A threonine at the end of a helix, just where the chain opens into a loop, is the landmark of this site on the bacterial ribonuclease VapC. The binder is a nanobody, numbered sequentially along its chain rather than by an antibody scheme. All complexes here are computer models, and every outcome is a prediction drawn from them, not a measurement.

Target sequence: MTVLADTSVWIDHWQRGNPRLAQLLEGSAVVIHPFVLGEIALGHVTARAEVLADLATLESPRVAEHDEVLALIERRRLWGRGIGWVDAHLLASALLDRIRLWTLDARLARVARELGAAA

Starting nanobody: DVQLQASGGGSVQAGGSLRLSCVASQNIDIFRALGWYRQVPGSQRERVALIYDDKIKYAGSVEGRFTISRDNAKNSIYLQMNNLKPEDSAVYYCRATGRRGYWGQGTQVTVSS

The two are predicted to dock like this:
Amino acid sequence: MTVLADTSVWIDHWQRGNPRLAQLLEGSAVVIHPFVLGEIALGHVTARAEVLADLATLESPRVAEHDEVLALIERRRLWGRGIGWVDAHLLASALLDRIRLWTLDARLARVARELGAAA
Amino acid sequence: DVQLQASGGGSVQAGGSLRLSCVASQNIDIFRALGWYRQVPGSQRERVALIYDDKIKYAGSVEGRFTISRDNAKNSIYLQMNNLKPEDSAVYYCRATGRRGYWGQGTQVTVSS
């Protein structure tokens, strides 16, 4: 099953190593969302050029339209759950592409489980 | 589905030059990353050169000798290889990545001393 790893998983990997992510990368089972790439690009990134080049070679899921994400928020009552706009986009992409969202953020993970999209 | 066809390999003496070409069946503007990789038998495939978001990165072993380029009008990616060394001998593969990743068929480069 293909996994969409959010920013928290990537940061954890670079800081402490993440054996599960490393294994999934070896198996070509990880996709990167363009908005996750954007969050990483805005952050404090050690070896920035290397990291961004590596991420650019990964496949990406579909990006939901703005109104599709707004509709998802309303239909599934995602407001007030402590998740952000990027998180909502990740959930939408996971549902569109029928892939699993992996996050270390407990609030986002809980929402993903409720939607049947948790890794 | 996108097909990539690599060509331009061959045999050359050390110090020589070769130009590899990779032609895509679709517009290459849609890809976030365009690259060349190489592999010798018994080793892992190595990234040699990459274009991503209008930036270019080379493997240290080829920097200053190899140049990656693109021609969007011809749906083509190129690798100009100058001052070739015997250790550059390998099968070379092009790759294009956006939503999905696609590999070209390999083209053999052989550099004799």

The target's helix presents Ala49, Glu50, Leu52, Ala53, Asp54, Ala56 and the landmark Thr57, and its loop runs on from Leu58 to Arg62. Each candidate makes substitutions in the template, the best binder so far, and is compared with it.

The binder's Arg32, in CDR1, rests on target Ala56 and hydrogen-bonds to Ser60 and the backbone of Ala56 and Leu58. Which direction does predicted binding move with Arg32Tyr? Sharply downward. The model finds no reliable placement for the nanobody. Arginine can donate hydrogen bonds to the exposed carbonyls at a helix end, a job that tyrosine probably cannot take over.

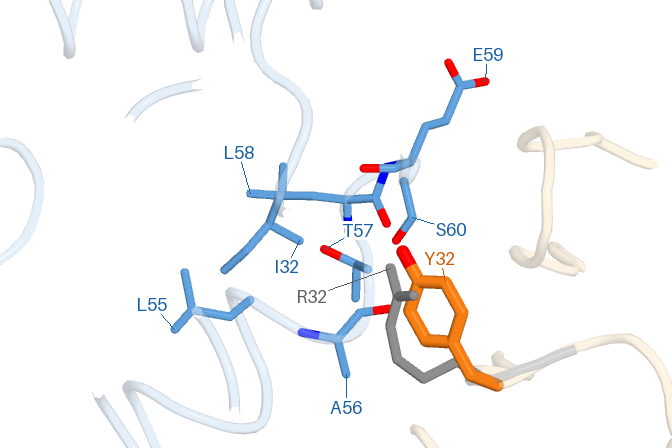
Arg32Tyr, laid onto the template's pose near target Ala56, Leu58 and Ser60, with the old side chain gray, the new one orange and target residues blue. Each close-up shows one of several predicted models, with close polar atoms joined by dashes; some don't hold up in repeat predictions, and the text doesn't count them.

In CDR3, Arg99 forms a salt bridge with target Asp97, pairs backbones with Ser60 and lies against the like-charged Arg62, while Gly101 makes a backbone hydrogen bond to target Glu59. What does Arg99Asn/Gly101Ser do to modeled binding? It weakens binding. Asn99 only grazes target Glu59 and Ser60, and binder Thr97 loses touch with target Leu58. Ser101 keeps the hydrogen bond and adds packing on Glu59. Losing arginine's contacts is a plausible cause, though neither substitution is tested alone.

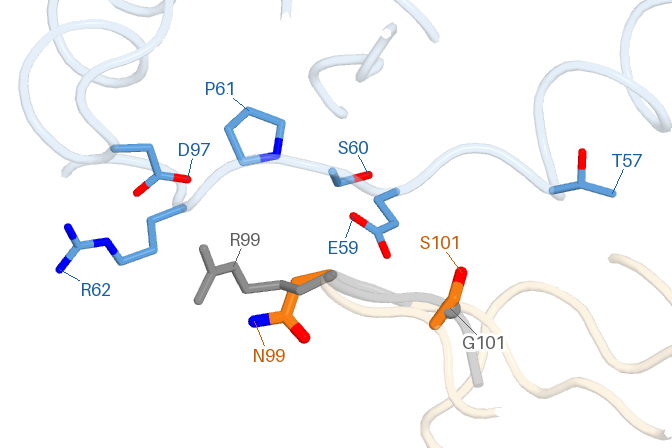
Arg99Asn/Gly101Ser beside target Glu59, Ser60, Arg62 and Asp97.

Arg95, also in CDR3, hydrogen-bonds to the backbone of target Thr57. How does computed binding shift, if at all, with Arg95Leu? It shifts far downward, and the docking becomes uncertain. Leucine's side chain has no hydrogen-bond donor, so it presumably leaves that part of the helix end without a partner.

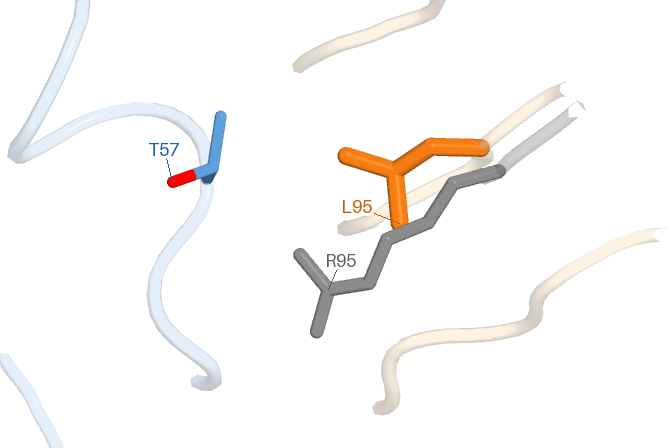
Arg95Leu beside target Thr57.

Binder Arg32 holds the target's helix end, and Gly101 bonds to target Glu59. How does Arg32Tyr/Gly101Tyr compare with the template in predicted affinity? It falls far short, with no dependable complex. Arg32Tyr alone does the same, so this says little about tyrosine at 101 except that it offers no rescue.

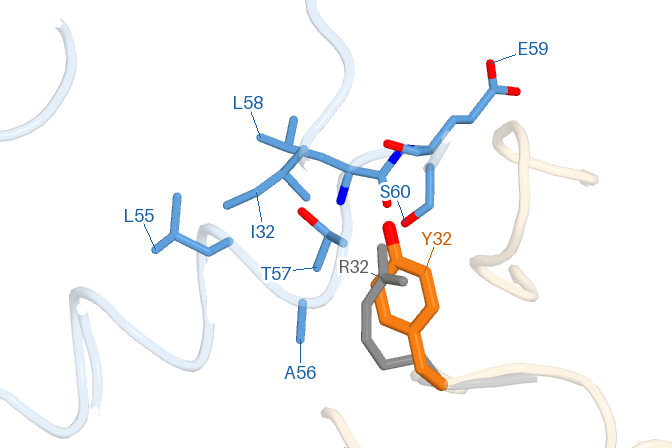
Arg32Tyr, laid onto the template's pose near target Ala56, Leu58 and Ser60.

Binder Arg32 and Arg99 both touch target Ser60, and Arg99 also reaches target Asp97. What is the expected outcome of Arg32Asn/Arg99Lys? Binding is likely much impaired, and the model settles on no clear arrangement. Asparagine is polar but short, and lysine keeps the charge without arginine's broad hydrogen-bonding tip. Either change could be responsible.

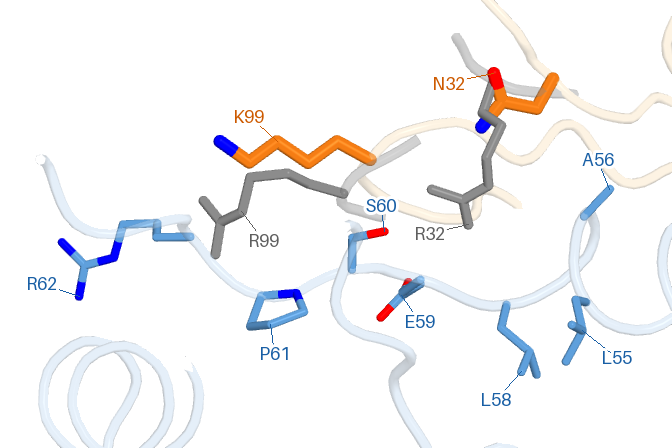
Arg32Asn/Arg99Lys near target Ala56, Leu58, Ser60 and Arg62.

The binder's Thr97, in CDR3, packs against target Thr57 and Leu58. Is predicted binding preserved, improved or reduced following Thr97Gly? Greatly reduced, with no trustworthy placement. Removing the side chain probably leaves a gap over the helix end and may also loosen CDR3.

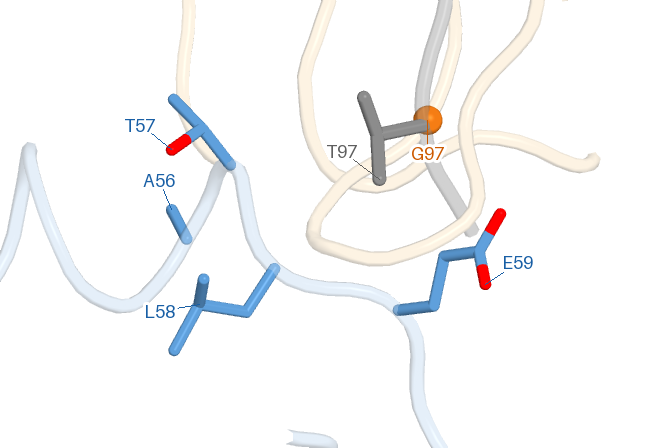
Thr97Gly, laid onto the template's pose near target Thr57 and Leu58.

Binder Arg99 spans target Ser60, Arg62 and Asp97, and Gly101 meets target Glu59. Which way does modeled binding move with Arg99Phe/Gly101Ala? Steeply downward, leaving the binding geometry unresolved. Phenylalanine cannot form the salt bridge, which makes it a reasonable suspect, but this pair does not separate the two effects.

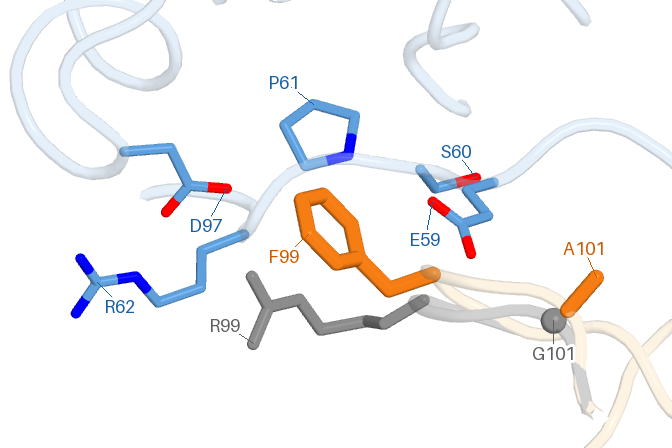
Arg99Phe/Gly101Ala, laid onto the template's pose near target Glu59, Ser60, Arg62 and Asp97.

The binder's Ile56, in CDR2, makes no lasting contact with the target, while Gly101 has its backbone bond to target Glu59. What does Ile56Val/Gly101Ala do to predicted binding? It strengthens binding, and this candidate becomes the template. Val56 likewise stays clear of the target. Ala101 keeps the hydrogen bond and now packs against Glu59, although binder Thr97 loses contact with target Leu58. The added methyl group may help, but valine could be acting indirectly, so the credit belongs to the pair.

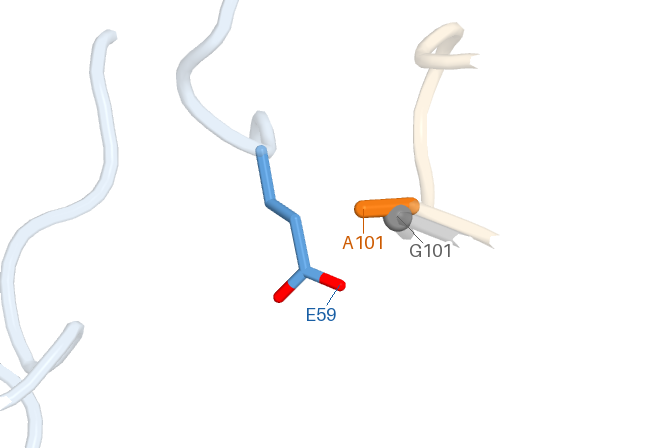
Gly101Ala beside target Glu59.

Lys57, in CDR2, lies against target Glu50 and forms a salt bridge with it. How does computed binding shift with Lys57Ile? It shifts upward, and Ile57 is carried forward. The salt bridge goes, isoleucine packs on target Ala49, and binder Arg99 gains contact with target Pro61. An exposed salt bridge often contributes little because water competes for both charges, so covering a nonpolar spot may be the better trade.

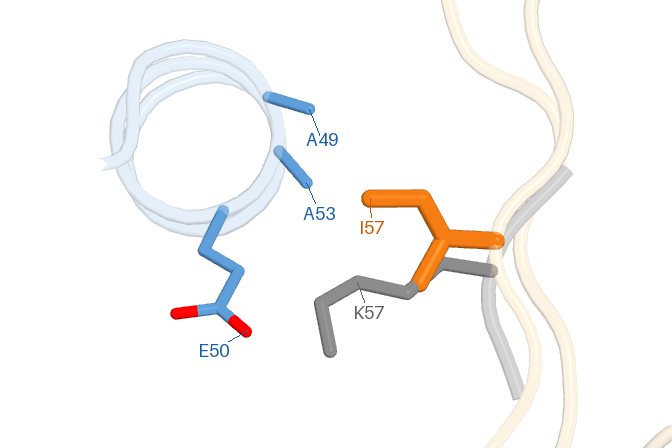
Lys57Ile beside target Ala49, Glu50 and Ala53.

Binder Thr97 now rests on target Thr57 alone, and Arg100 just brushes target Glu59. How does Thr97Ile/Arg100Glu compare with the template in expected affinity? It falls well short, and no convincing complex emerges. Isoleucine may crowd the helix end, or the new glutamate may repel Glu59; the two are not tested apart.

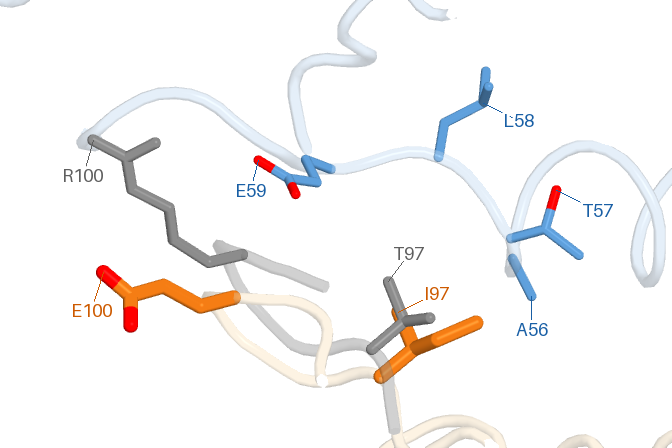
Thr97Ile/Arg100Glu near target Thr57 and Glu59.

In this template, Tyr52 of CDR2 lies across target Leu52, Ala53 and Ala56 and hydrogen-bonds to the backbone of Ala49. What outcome is expected from Tyr52Asp? Binding is likely to be severely impaired. The aspartate packs only on target Ala53, and binder Arg32 loses its bond to target Ser60. A short, charged side chain seems a poor cover for this nonpolar helix face.

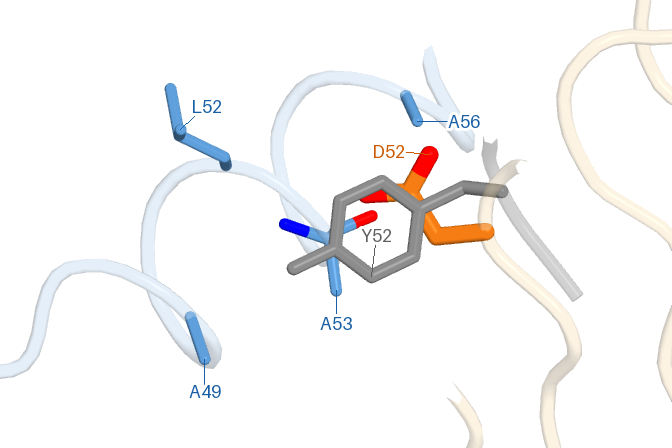
Tyr52Asp against target Ala49, Leu52, Ala53 and Ala56.

The same binder tyrosine reaches along the target helix from Ala49 to Ala56. Is modeled binding preserved, improved or reduced following Tyr52Ser? Heavily reduced. Serine also keeps only target Ala53, and new packing of binder Ala33 on target Thr57 does not compensate. Since a neutral replacement suffers too, the common cause is probably the loss of the ring's coverage and reach.

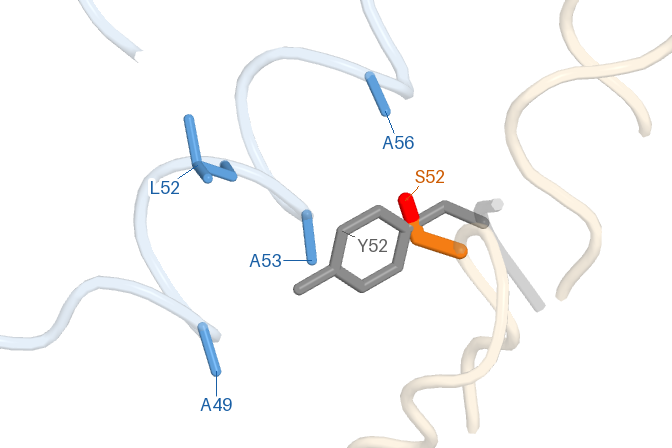
Tyr52Ser against target Ala49, Leu52, Ala53 and Ala56.

Binder Ile57 touches target Ala49, while Arg99 lies along target Ser60, Pro61 and Arg62 and pairs with Asp97. Which direction does predicted binding take with Ile57Thr/Arg99Ser? Downward. The new threonine scarcely reaches target Ala53. Ser99 keeps the backbone bond to Ser60 but gives up the packing and salt bridge. Both positions lose contact, so both may contribute.

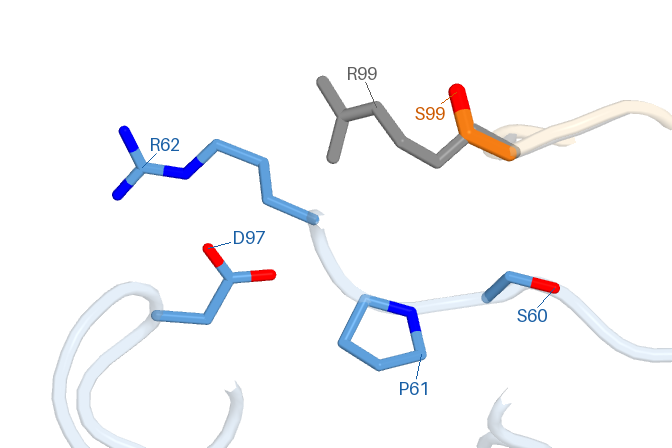
Arg99Ser beside target Ser60, Pro61, Arg62 and Asp97.

The binder's Asp53, in CDR2, has no consistent partner on the target. What does Asp53Phe do to computed binding? It strengthens binding, and this candidate is the new template. Phe53 packs on target Leu37 and Ala56, while binder Tyr52 trades its packing on Ala56 for packing on Ala49. The gain likely comes from replacing an idle charge with a ring that buries more nonpolar surface.

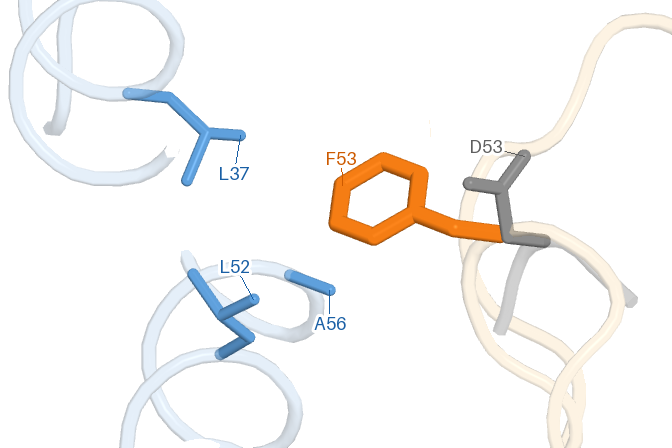
Asp53Phe near target Leu37, Leu52 and Ala56.

Binder Thr97 still sits against target Thr57. How does predicted binding shift with Thr97Lys? It shifts a long way downward, and the nanobody's position becomes doubtful. A long, charged side chain probably fits badly here, near the positive charges of binder Arg32 and Arg95.

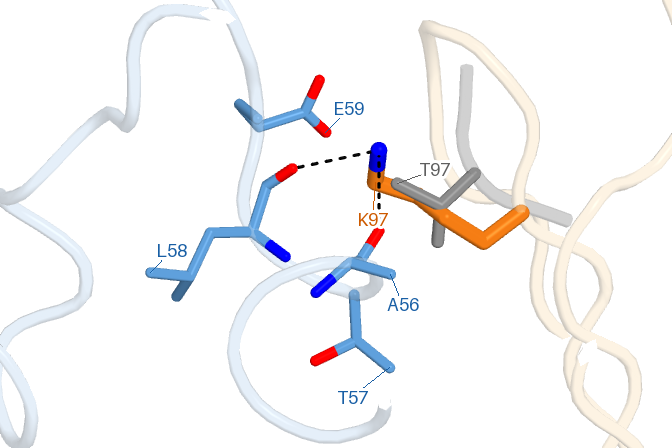
Thr97Lys near target Ala56, Thr57 and Leu58.

That contact between binder Thr97 and target Thr57 involves two small polar residues. How does Thr97Asn compare with the template in modeled affinity? It falls far short. Yet asparagine still packs on Thr57 and adds hydrogen bonds to the backbone of target Ala56 and Leu58, while binder Ile57 loses target Ala49. These contacts do not readily explain so large a drop. Together with the other substitutions here, it suggests that threonine's particular size and shape matter.

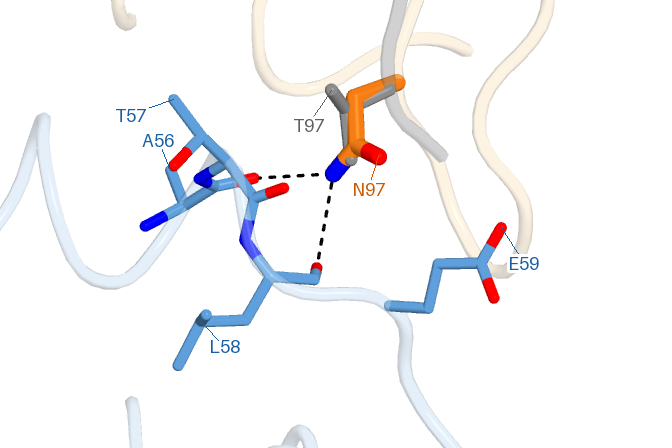
Thr97Asn near target Ala56, Thr57 and Leu58.

Binder Arg32 both packs on target Ala56 and hydrogen-bonds around the helix end. What is the expected result of Arg32Leu? Binding is likely much impaired, and no well-defined complex forms in the model. Leucine offers nonpolar surface but no side-chain hydrogen bonds, suggesting that packing alone is not enough.

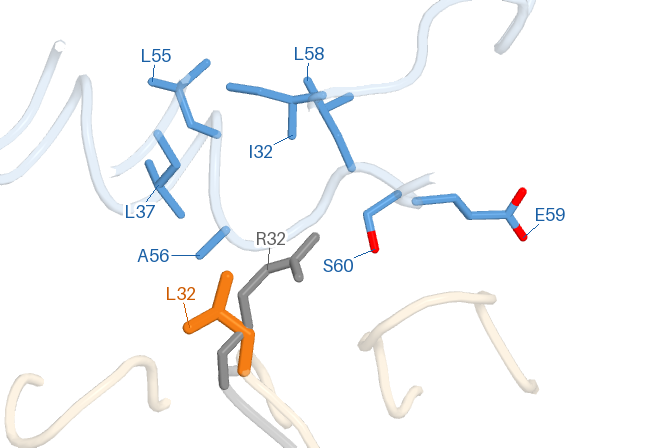
Arg32Leu near target Ala56, Leu58 and Ser60.

The partners of binder Arg32 are target Ser60 and the backbone of Ala56 and Leu58. Is predicted binding preserved, improved or reduced following Arg32Glu? Greatly reduced. Glutamate hardly reaches Ala56. Binder Tyr52 moves its contact from target Ala49 to Ala56, losing its hydrogen bond, and Phe53 loses Ala56. A carboxylate cannot donate to backbone carbonyls, and every replacement tried here points to a need for arginine's long, positive hydrogen-bond donor.

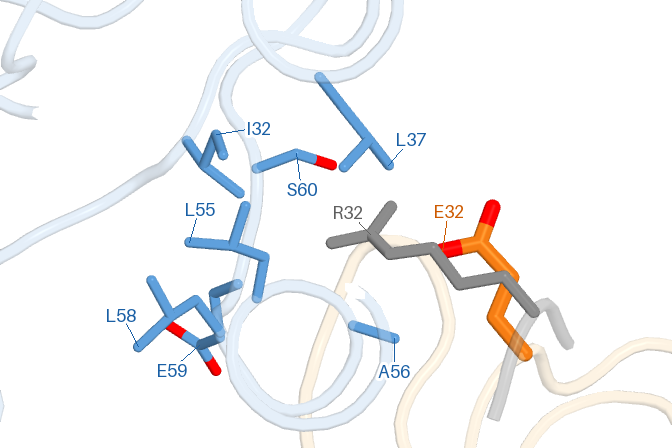
Arg32Glu near target Ala56, Leu58 and Ser60.

The best design overall carries Asp53Phe/Ile56Val/Lys57Ile/Gly101Ala. It is predicted to bind far better than the starting nanobody, and its interface is modeled with confidence.

Final nanobody: DVQLQASGGGSVQAGGSLRLSCVASQNIDIFRALGWYRQVPGSQRERVALIYFDKVIYAGSVEGRFTISRDNAKNSIYLQMNNLKPEDSAVYYCRATGRRAYWGQGTQVTVSS

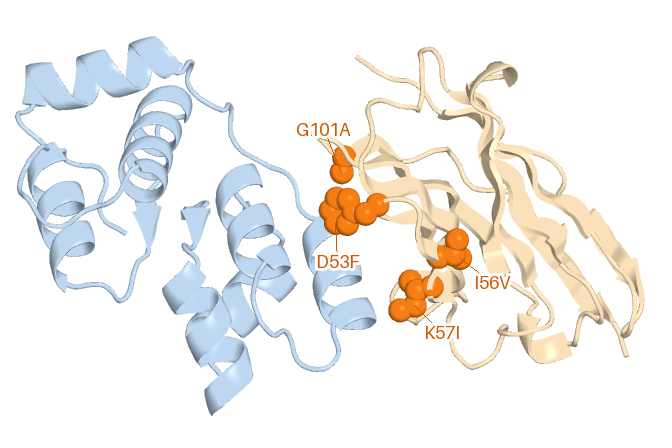
The whole final complex, with the target pale blue, the binder pale orange and side chains that differ from the start shown as orange spheres.

At the target's helix end, the predictions favor arginines at binder positions 32 and 95 to hydrogen-bond with the backbone, and threonine at 97 against target Thr57. Along the helix face they favor aromatic and nonpolar side chains in CDR2: Tyr52 over target Ala49, Leu52 and Ala53, Phe53 on target Leu37 and Ala56, and Ile57 on target Ala49 and Glu50. Binder Ala33 and Leu50 add packing, and framework Arg47 pairs with target Asp54, though none of these is varied.

At the target's loop, the predictions lean toward binder Arg99 reaching target Asp97 and a small Ala101 against target Glu59, although both positions change only alongside other substitutions. They argue against replacing Arg32, Arg95 or Thr97, against shrinking Tyr52, and against assuming that an extra hydrogen bond or a surface salt bridge must help.